Scientist: The target is a winged helix-turn-helix domain-containing protein from Muribaculum intestinale: MVPIFTKFFYPVLKFLESGTVQNLKSAVLYVSDYFNLSDEDCQEKIKSGRATKVYDRVQWTMTYLKAAGLIISPKRGRYVITSKGKEVLNSDVTELNQKDLCKVSPEFEDFFHGKN

The starting antibody Fv, numbered sequentially along each chain, is: VH: DVQLQESGPSLVKPSQTLSLTCSVTGDSIIGKEFSWIRKFPGNRLEYMGYVNAADDTYYNPSLKSRISITRDTSKNQYYLDLNSVTTEDTATYYCANWGLYYWGQGTLVTVSA VL: DIVLTQSPATLSVTPGNSVSLSCRASQSVGTDLHWYQQKSHESPRLLIKYASTRMSGIPSRFSGSGSGTDFTLSINSVETEDFGMYFCQQDKTDGWTFGGGTKLEIK

Backbone model:
């Protein structure tokens, strides 16, 4: 079964830990293994049918982690961890949620709660 | 500025479905997460649930079998459906962003025969 | 669910005096405790987030303190526009909850 969106934040950031530039396809493969997903899970589509659920959640996770300053995108479809992202991984956390991103990133808090 | 506004019927009969709309202006709901809250007579507040950027939902366990929260990003709206209402569901219903920083004006829904 | 108990239920005060409102959690919420004001015929308004951080536009006479299970909202020199309901709210765990409220009224 594909986990809820929030469960993707930590393993996607962990996948980028080495500091190499990665793409969405590689991240999808990594989290599919991390969650021990079946072939059926990996083929499940979102309501619109335009993407798999796993791909869609990895893509949203990249958007959130970038908004939090934990990763950057040096070119379209490419991602690399920042020093701030590495600091989060070094803090002995094994899970991340939206509130955790708010606490480590005032920019994410503004993004997530909307403009004031 | 972000603004939220609830709309829907003010009177619903028992056993029917209460359906409300939250219209969001001043920001896109894409990539954002939104909540419903209600306030009963006597000033008790109850968190009802949220919908996230990936269309996952969290529902208060007391409502789980009756509640549905959905959204339409093309209309910049999100929705509450509460099935099989009773007079105990009479309340002022609010929409808010996920963190409850911004609330709508609220809409009173009375459940009465 | 984490129960938030607010006291007192009603607090009568003469404008110009200072007050403290209490919120006690049934288990630790760390600093994930927030304070709201609701005046008659208005929506709730977030005053203080994360126990002590005042929201933009909230007068400096409002302050929050505490962590874990015991939290206080303080209002120095209450003004007439401050009368209304005050709620605490926790978002530490799923199943977010509100306190029962404190009514601040004119003495």
């Amino acid at each position: 079964m594909v986990p809820i969106f929030t469960k993707f934040f930590y393993p996607v950031l962990k996948f980028l830990e080495s500091g190499t530039v990665q793409n969405l396809k590689s991240a999808v493969l990594y989290v599919s293994d991390y969650f021990n997903l079946s072939d059926e899970d990996c083929q499940e589509k979102i309501k619109s049918g335009r993407a798999t659920k796993v791909y869609d959640r990895v893509q949203w996770t990249m958007t959130y982690l970038k908004a939090a300053g934990l990763i950057i995108s040096p070119k379209r479809g490419r991602y690399v961890i920042t020093s701030k992202g590495k600091e989060v991984l070094n803090s002995d956390v094994t899970e991340l949620n939206q509130k955790d991103l708010c606490k480590v990133s005032p920019e994410f808090e503004d993004f997530f709660h909307g403009k004031n | 500025d972000v603004q939220l506004q609830e709309s829907g019927p003010s009177l619903v009969k028992p056993s029917q479905t209460l359906s409300l709309t939250c219209s969001v202006t001043g920001d896109s709901i894409i990539g954002k997460e939104f909540s419903w809250i209600r306030k009963f007579p006597g000033n008790r507040l109850e968190y009802m649930g949220y919908v996230n950027a990936a269309d996952d939902t969290y529902y208060n366990p007391s409502l789980k079998s009756r509640i549905s929260i959905t959204r339409d990003t093309s209309k910049n709206q999100y929705y509450l459906d509460l099935n099989s209402v009773t007079t105990e569901d009479t309340a002022t219903y609010y929409c808010a962003n996920w963190g409850l920083y911004y609330w709508g004006q609220g809409t009173l829904v009375t459940v009465s025969a | 669910d984490i129960v938030l108990t607010q006291s007192p239920a009603t607090l009568s005060v003469t404008p110009g005096n200072s007050v403290s409102l209490s919120c006690r959690a049934s288990q630790s919420v760390g600093t994930d405790l927030h304070w709201y004001q609701q005046k008659s015929h208005e929506s709730p308004r977030l005053l203080i987030k994360y126990a002590s951080t005042r929201m933009s536009g909230i007068p400096s006479r409002f302050s929050g303190s505490g962590s874990g299970t015991d939290f206080t909202l303080s209002i120095n020199s209450v003004e007439t526009e401050d009368f209304g309901m005050y709620f605490c709210q926790q978002d530490k765990t799923d199943g977010w909850t509100f306190g029962g409220g404190t009514k601040l009224e004119i003495k």

Colleague: All structures and binding outcomes here are computed predictions, not measurements.

Scientist: Take K to A at heavy position 32, with K to R at light 49. Beneficial, detrimental or neutral?

Colleague: Detrimental, by prediction. In CDR-H1, heavy K32 lies against target F111 and F112, whereas alanine only grazes F112. Light 49, in the framework, forms a salt bridge with target E109 either way. Losing lysine's long hydrocarbon stem is the likelier cause, though neither mutation is tested alone.

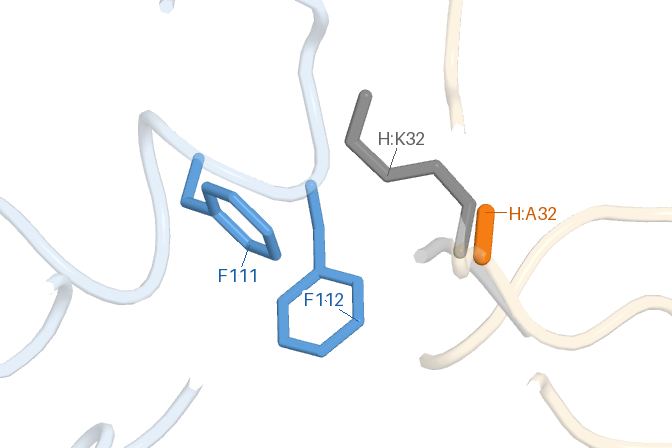
Heavy K to A at position 32 beside target F111 and F112, with the old side chain gray, the new one orange and target residues blue. Here and below, any dashes link polar atoms that lie close in one sampled model; only those that persist from model to model count as bonds in the text.

Scientist: Gain, loss or no change from D to L at heavy 27 and E to I at heavy 33?

Colleague: A predicted gain, and this becomes the working design. Leucine rests against target G114, which aspartate hardly reaches. Isoleucine gives up glutamate's hydrogen bonds to target Y64 and Q98 but keeps touching F112. Nonpolar side chains may suit these CDR-H1 sites because burying a charge is costly, but the credit belongs to the pair.

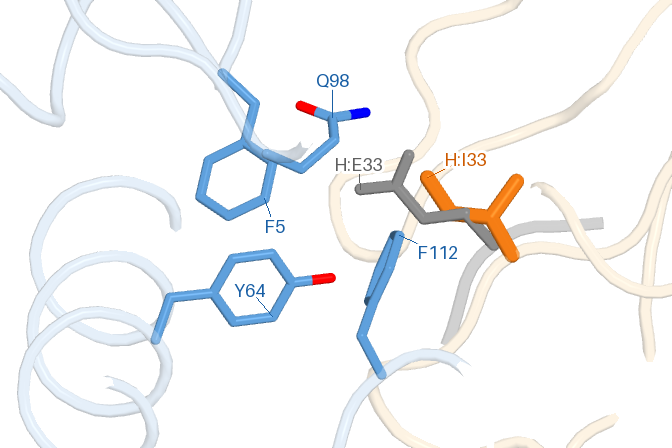
Heavy E to I at position 33, with target F5, Y64, Q98 and F112.

Scientist: Would W to Y at heavy 98, plus M to F at light 55, change binding?

Colleague: Essentially no, as modelled. Tryptophan in CDR-H3 spans target Q98, K99 and F112, while the smaller tyrosine retains only F112. Light F55 just brushes target K115, and heavy Y102 loses hold of target H113. The contacts don't explain why these losses cost so little. The working design stands.

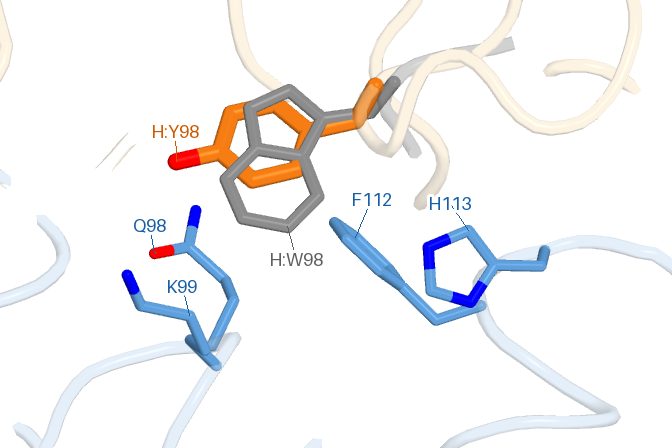
Heavy W to Y at position 98, with target Q98, K99, F112 and H113.

Scientist: Would A to V at heavy 53 bind better or worse than the working design?

Colleague: It's predicted to bind better, so valine is carried forward. Alanine in CDR-H2 touches target W60, and valine reaches F5 as well. Its extra methyl groups probably fill space between those rings, outweighing heavy K32's lost contact with target F111.

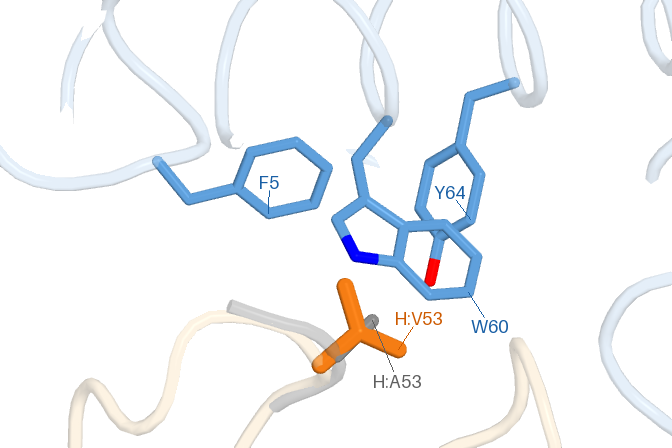
Heavy A to V at position 53, with target F5, W60 and Y64.

Scientist: Does V to Q at heavy 53, with Y to P at heavy 101, improve binding?

Colleague: No, predicted binding is far worse. Glutamine still meets target F5 and W60, even hydrogen bonding to W60, but brings a polar amide among aromatic rings. Proline still touches target H113, but loses tyrosine's hydrogen bond and packing with E109 and constrains the CDR-H3 backbone. Either could be responsible.

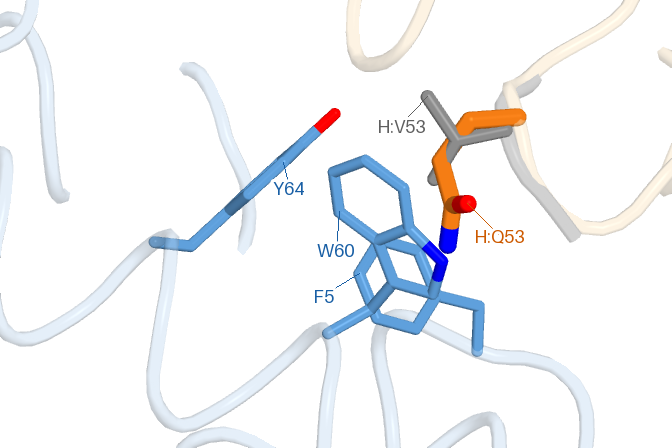
Heavy V to Q at position 53, with target F5, W60 and Y64.

Scientist: I need something at least as good as the working design. Does G to F at heavy 31 clear that bar?

Colleague: No, it's predicted to fall short. The backbone hydrogen bond to target Y64 survives, and the ring adds contacts with W60, T63 and F111. However, heavy L27 shifts from target G114 to N116, and heavy Y102 loses its hydrogen bond to the target's H113 backbone. Accommodating the ring may cost more than it earns.

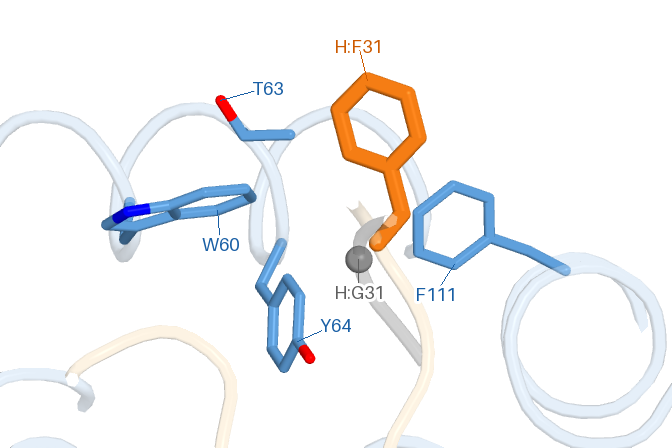
Heavy G to F at position 31, with target W60, T63, Y64 and F111.

Scientist: How would you label F to Y at heavy 34 with Y to F at heavy 58?

Colleague: Beneficial in the prediction, and both join the working design. Position 34 has no consistent target contact either way. In CDR-H2, F58 settles against target I4, a nonpolar match that tyrosine doesn't sustain. Heavy K32 also regains target F111, and heavy N97 engages H113. Position 34 could act indirectly, so I can't credit F58 alone.

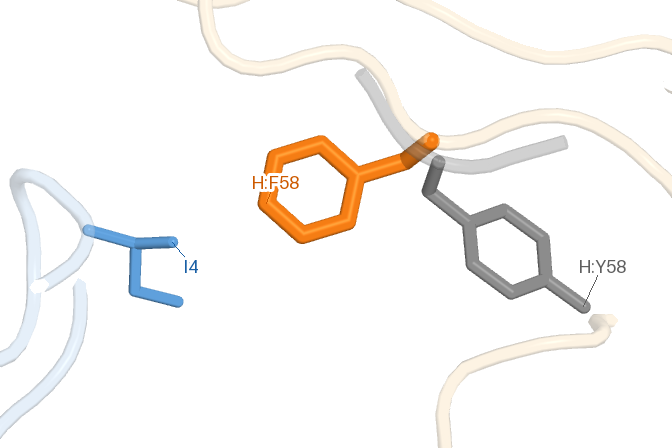
Heavy Y to F at position 58, with target I4.

Scientist: N to Q at heavy 52 and K to F at light 92: gain, loss or no change?

Colleague: A large predicted loss. Glutamine keeps target F5 and adds a hydrogen bond to Q98, but heavy V53 loses a contact it now has with target Y64, and heavy A54 loses F5. Light 92, in CDR-L3, only skims target K99 in either form. I suspect the longer side chain displaces CDR-H2, though the light mutation may contribute.

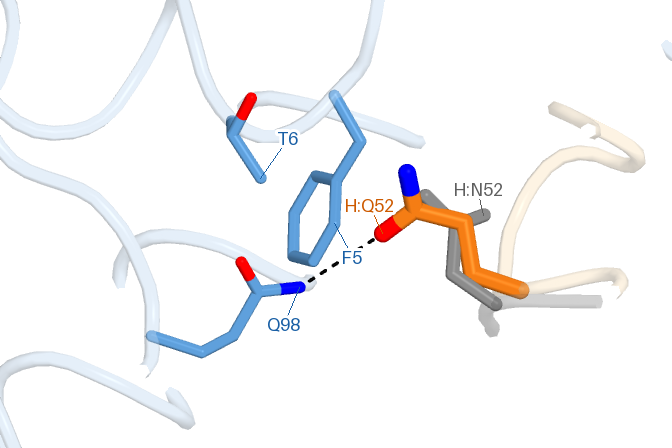
Heavy N to Q at position 52, with target F5, T6 and Q98.

Scientist: Would G to I at heavy 31 make it bind any differently?

Colleague: No, predicted binding is about the same, so glycine stays. Isoleucine preserves the backbone hydrogen bond and nestles against target Y64, F108, F111 and F112. Meanwhile heavy L27 loses target G114, and heavy K32 loses F111. The new packing may simply offset what its neighbors surrender.

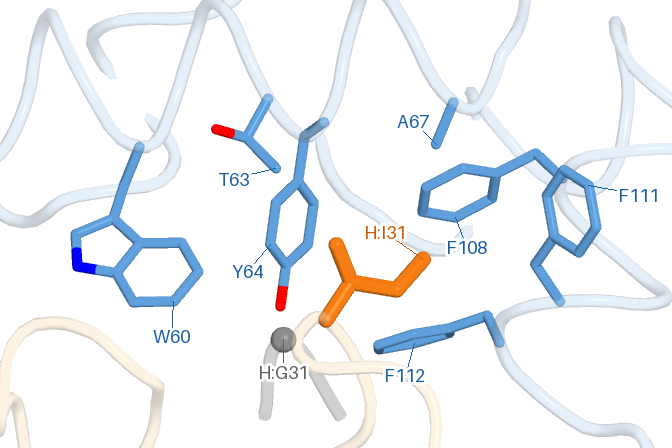
Heavy G to I at position 31, with target W60, T63, Y64, A67, F108, F111 and F112.

Scientist: Is K to N at light 92 better or worse?

Colleague: Neither, by prediction, and it isn't kept. Both side chains make only glancing contact with target K99, so this position seems peripheral. Heavy K32 loses target F111 without evident cost.

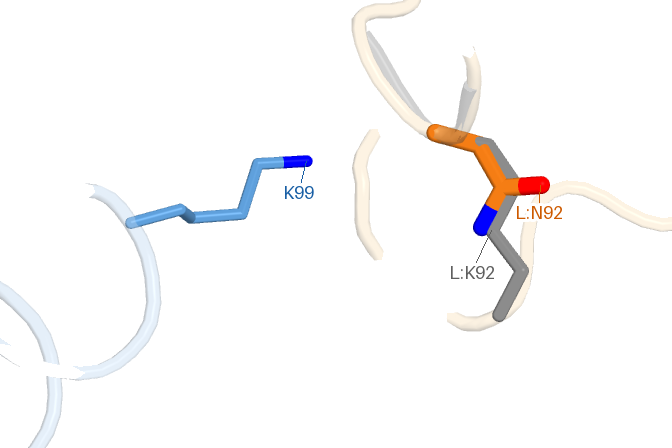
Light K to N at position 92, with target K99.

Scientist: Do L to I at heavy 27 and G to K at heavy 31 improve binding?

Colleague: No, they make predicted binding worse. Position 27 moves from target G114 to N116, and heavy N97 releases target H113. Lysine keeps the backbone bond to target Y64 and lies against W60, T63 and F111, as phenylalanine does. Bulk directed toward W60 and T63 may be unfavorable, since the tolerated isoleucine packs elsewhere, but lysine isn't tested alone.

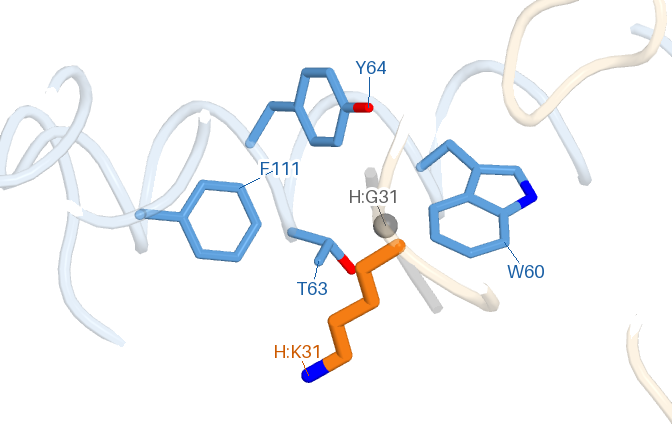
Heavy G to K at position 31, with target W60, T63, Y64 and F111.

Scientist: Does I to V at heavy 33, with Y to F at light 50, at least equal the working design?

Colleague: Yes, it's predicted to match it, though it doesn't replace it. Valine still touches target F112, and the CDR-L2 ring still lies along target K99 and K103. Neither isoleucine's extra carbon nor tyrosine's hydroxyl appears essential.

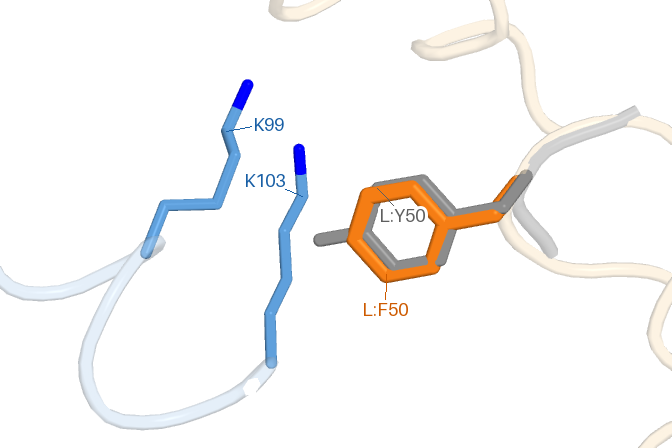
Light Y to F at position 50, with target K99 and K103.

Scientist: Is N to S at heavy 97 beneficial, detrimental or neutral?

Colleague: Neutral as modelled, so asparagine remains. Both touch target H113 and hydrogen bond to its backbone, suggesting that either small polar side chain serves in this part of CDR-H3. Added contacts from heavy W98 and Y102 bring no clear benefit.

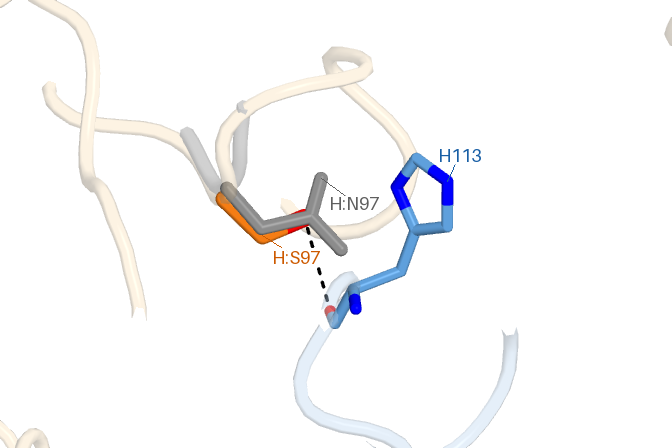
Heavy N to S at position 97, with target H113.

Scientist: Gain, loss or no change from L to I at heavy 27 and G to D at heavy 99?

Colleague: No predicted change, and neither is adopted. Isoleucine holds target G114 here, as leucine does. Aspartate hydrogen bonds to target H113, as glycine's backbone does, but puts negative charge near target E109, and heavy N97 loses its hydrogen bond. Any repulsion seems mild or compensated. Isoleucine's tolerance here also points toward K31 in the earlier pairing.

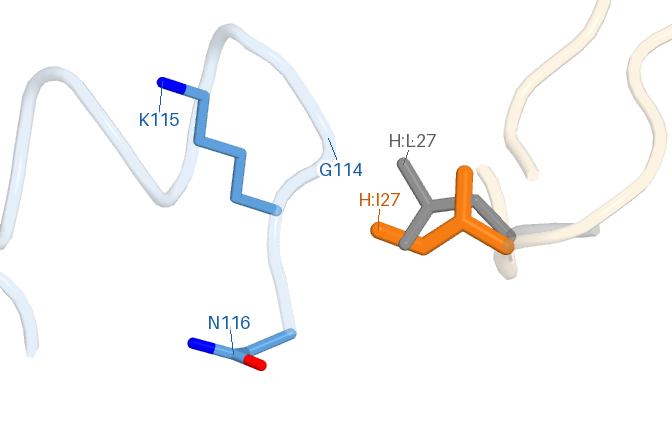
Heavy L to I at position 27, with target G114, K115 and N116.

Scientist: Would K to F at heavy 32 and N to F at heavy 52 alter binding?

Colleague: Yes, it's predicted to bind much more weakly. Heavy F32 keeps target F111 and trades G114 for F112. Heavy F52 touches target F5 and T6, but heavy V53 again loses target Y64, and heavy A54 loses F5. That echoes the glutamine variant and suggests limited room at 52, although both variants carry a second mutation.

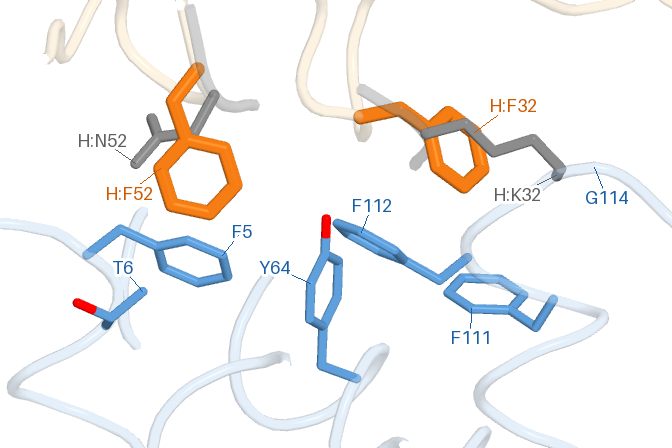
Heavy K to F at position 32 and N to F at position 52, with target F5, T6, Y64, F111, F112 and G114.

Scientist: Which design comes out best overall?

Colleague: The working design, with heavy L27, I33, Y34, V53 and F58 and the original light chain. It's predicted to bind far better than the start, with a confidently modelled interface: VH: DVQLQESGPSLVKPSQTLSLTCSVTGLSIIGKIYSWIRKFPGNRLEYMGYVNVADDTFYNPSLKSRISITRDTSKNQYYLDLNSVTTEDTATYYCANWGLYYWGQGTLVTVSA VL: DIVLTQSPATLSVTPGNSVSLSCRASQSVGTDLHWYQQKSHESPRLLIKYASTRMSGIPSRFSGSGSGTDFTLSINSVETEDFGMYFCQQDKTDGWTFGGGTKLEIK

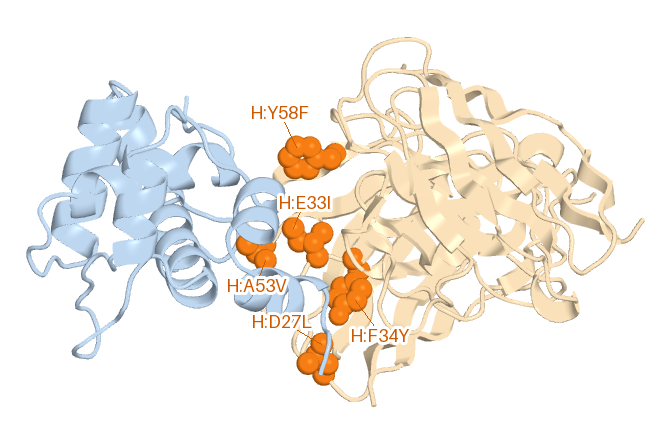
The final complex, with the target pale blue, the binder pale orange and side chains that differ from the start as orange spheres.

Scientist: So what does this target want from a binder?

Colleague: The predictions favor compact nonpolar side chains against its aromatic surface: valine at heavy 53 for target F5, W60 and Y64, and isoleucine or valine at heavy 33 for F112. They also favor leucine at heavy 27 by target G114 and phenylalanine at heavy 58 by I4, each introduced in a pair. Heavy K32 covers target F111, an aromatic at heavy 98 meets F112, and asparagine or serine at heavy 97 bonds to H113.

Complementary polar contacts persist around these. Heavy D56 pairs with target R57, light D32 with target K99 and K103, and light D91 with target K99. Light K49 and heavy Y101 engage target E109.

The predictions discourage phenylalanine at heavy 31, where glycine suffices. From paired mutations, they also caution against lysine there, alanine at heavy 32, enlarging heavy N52, and combining heavy Q53 with P101. Added contacts seem to help most when the neighboring residues stay seated.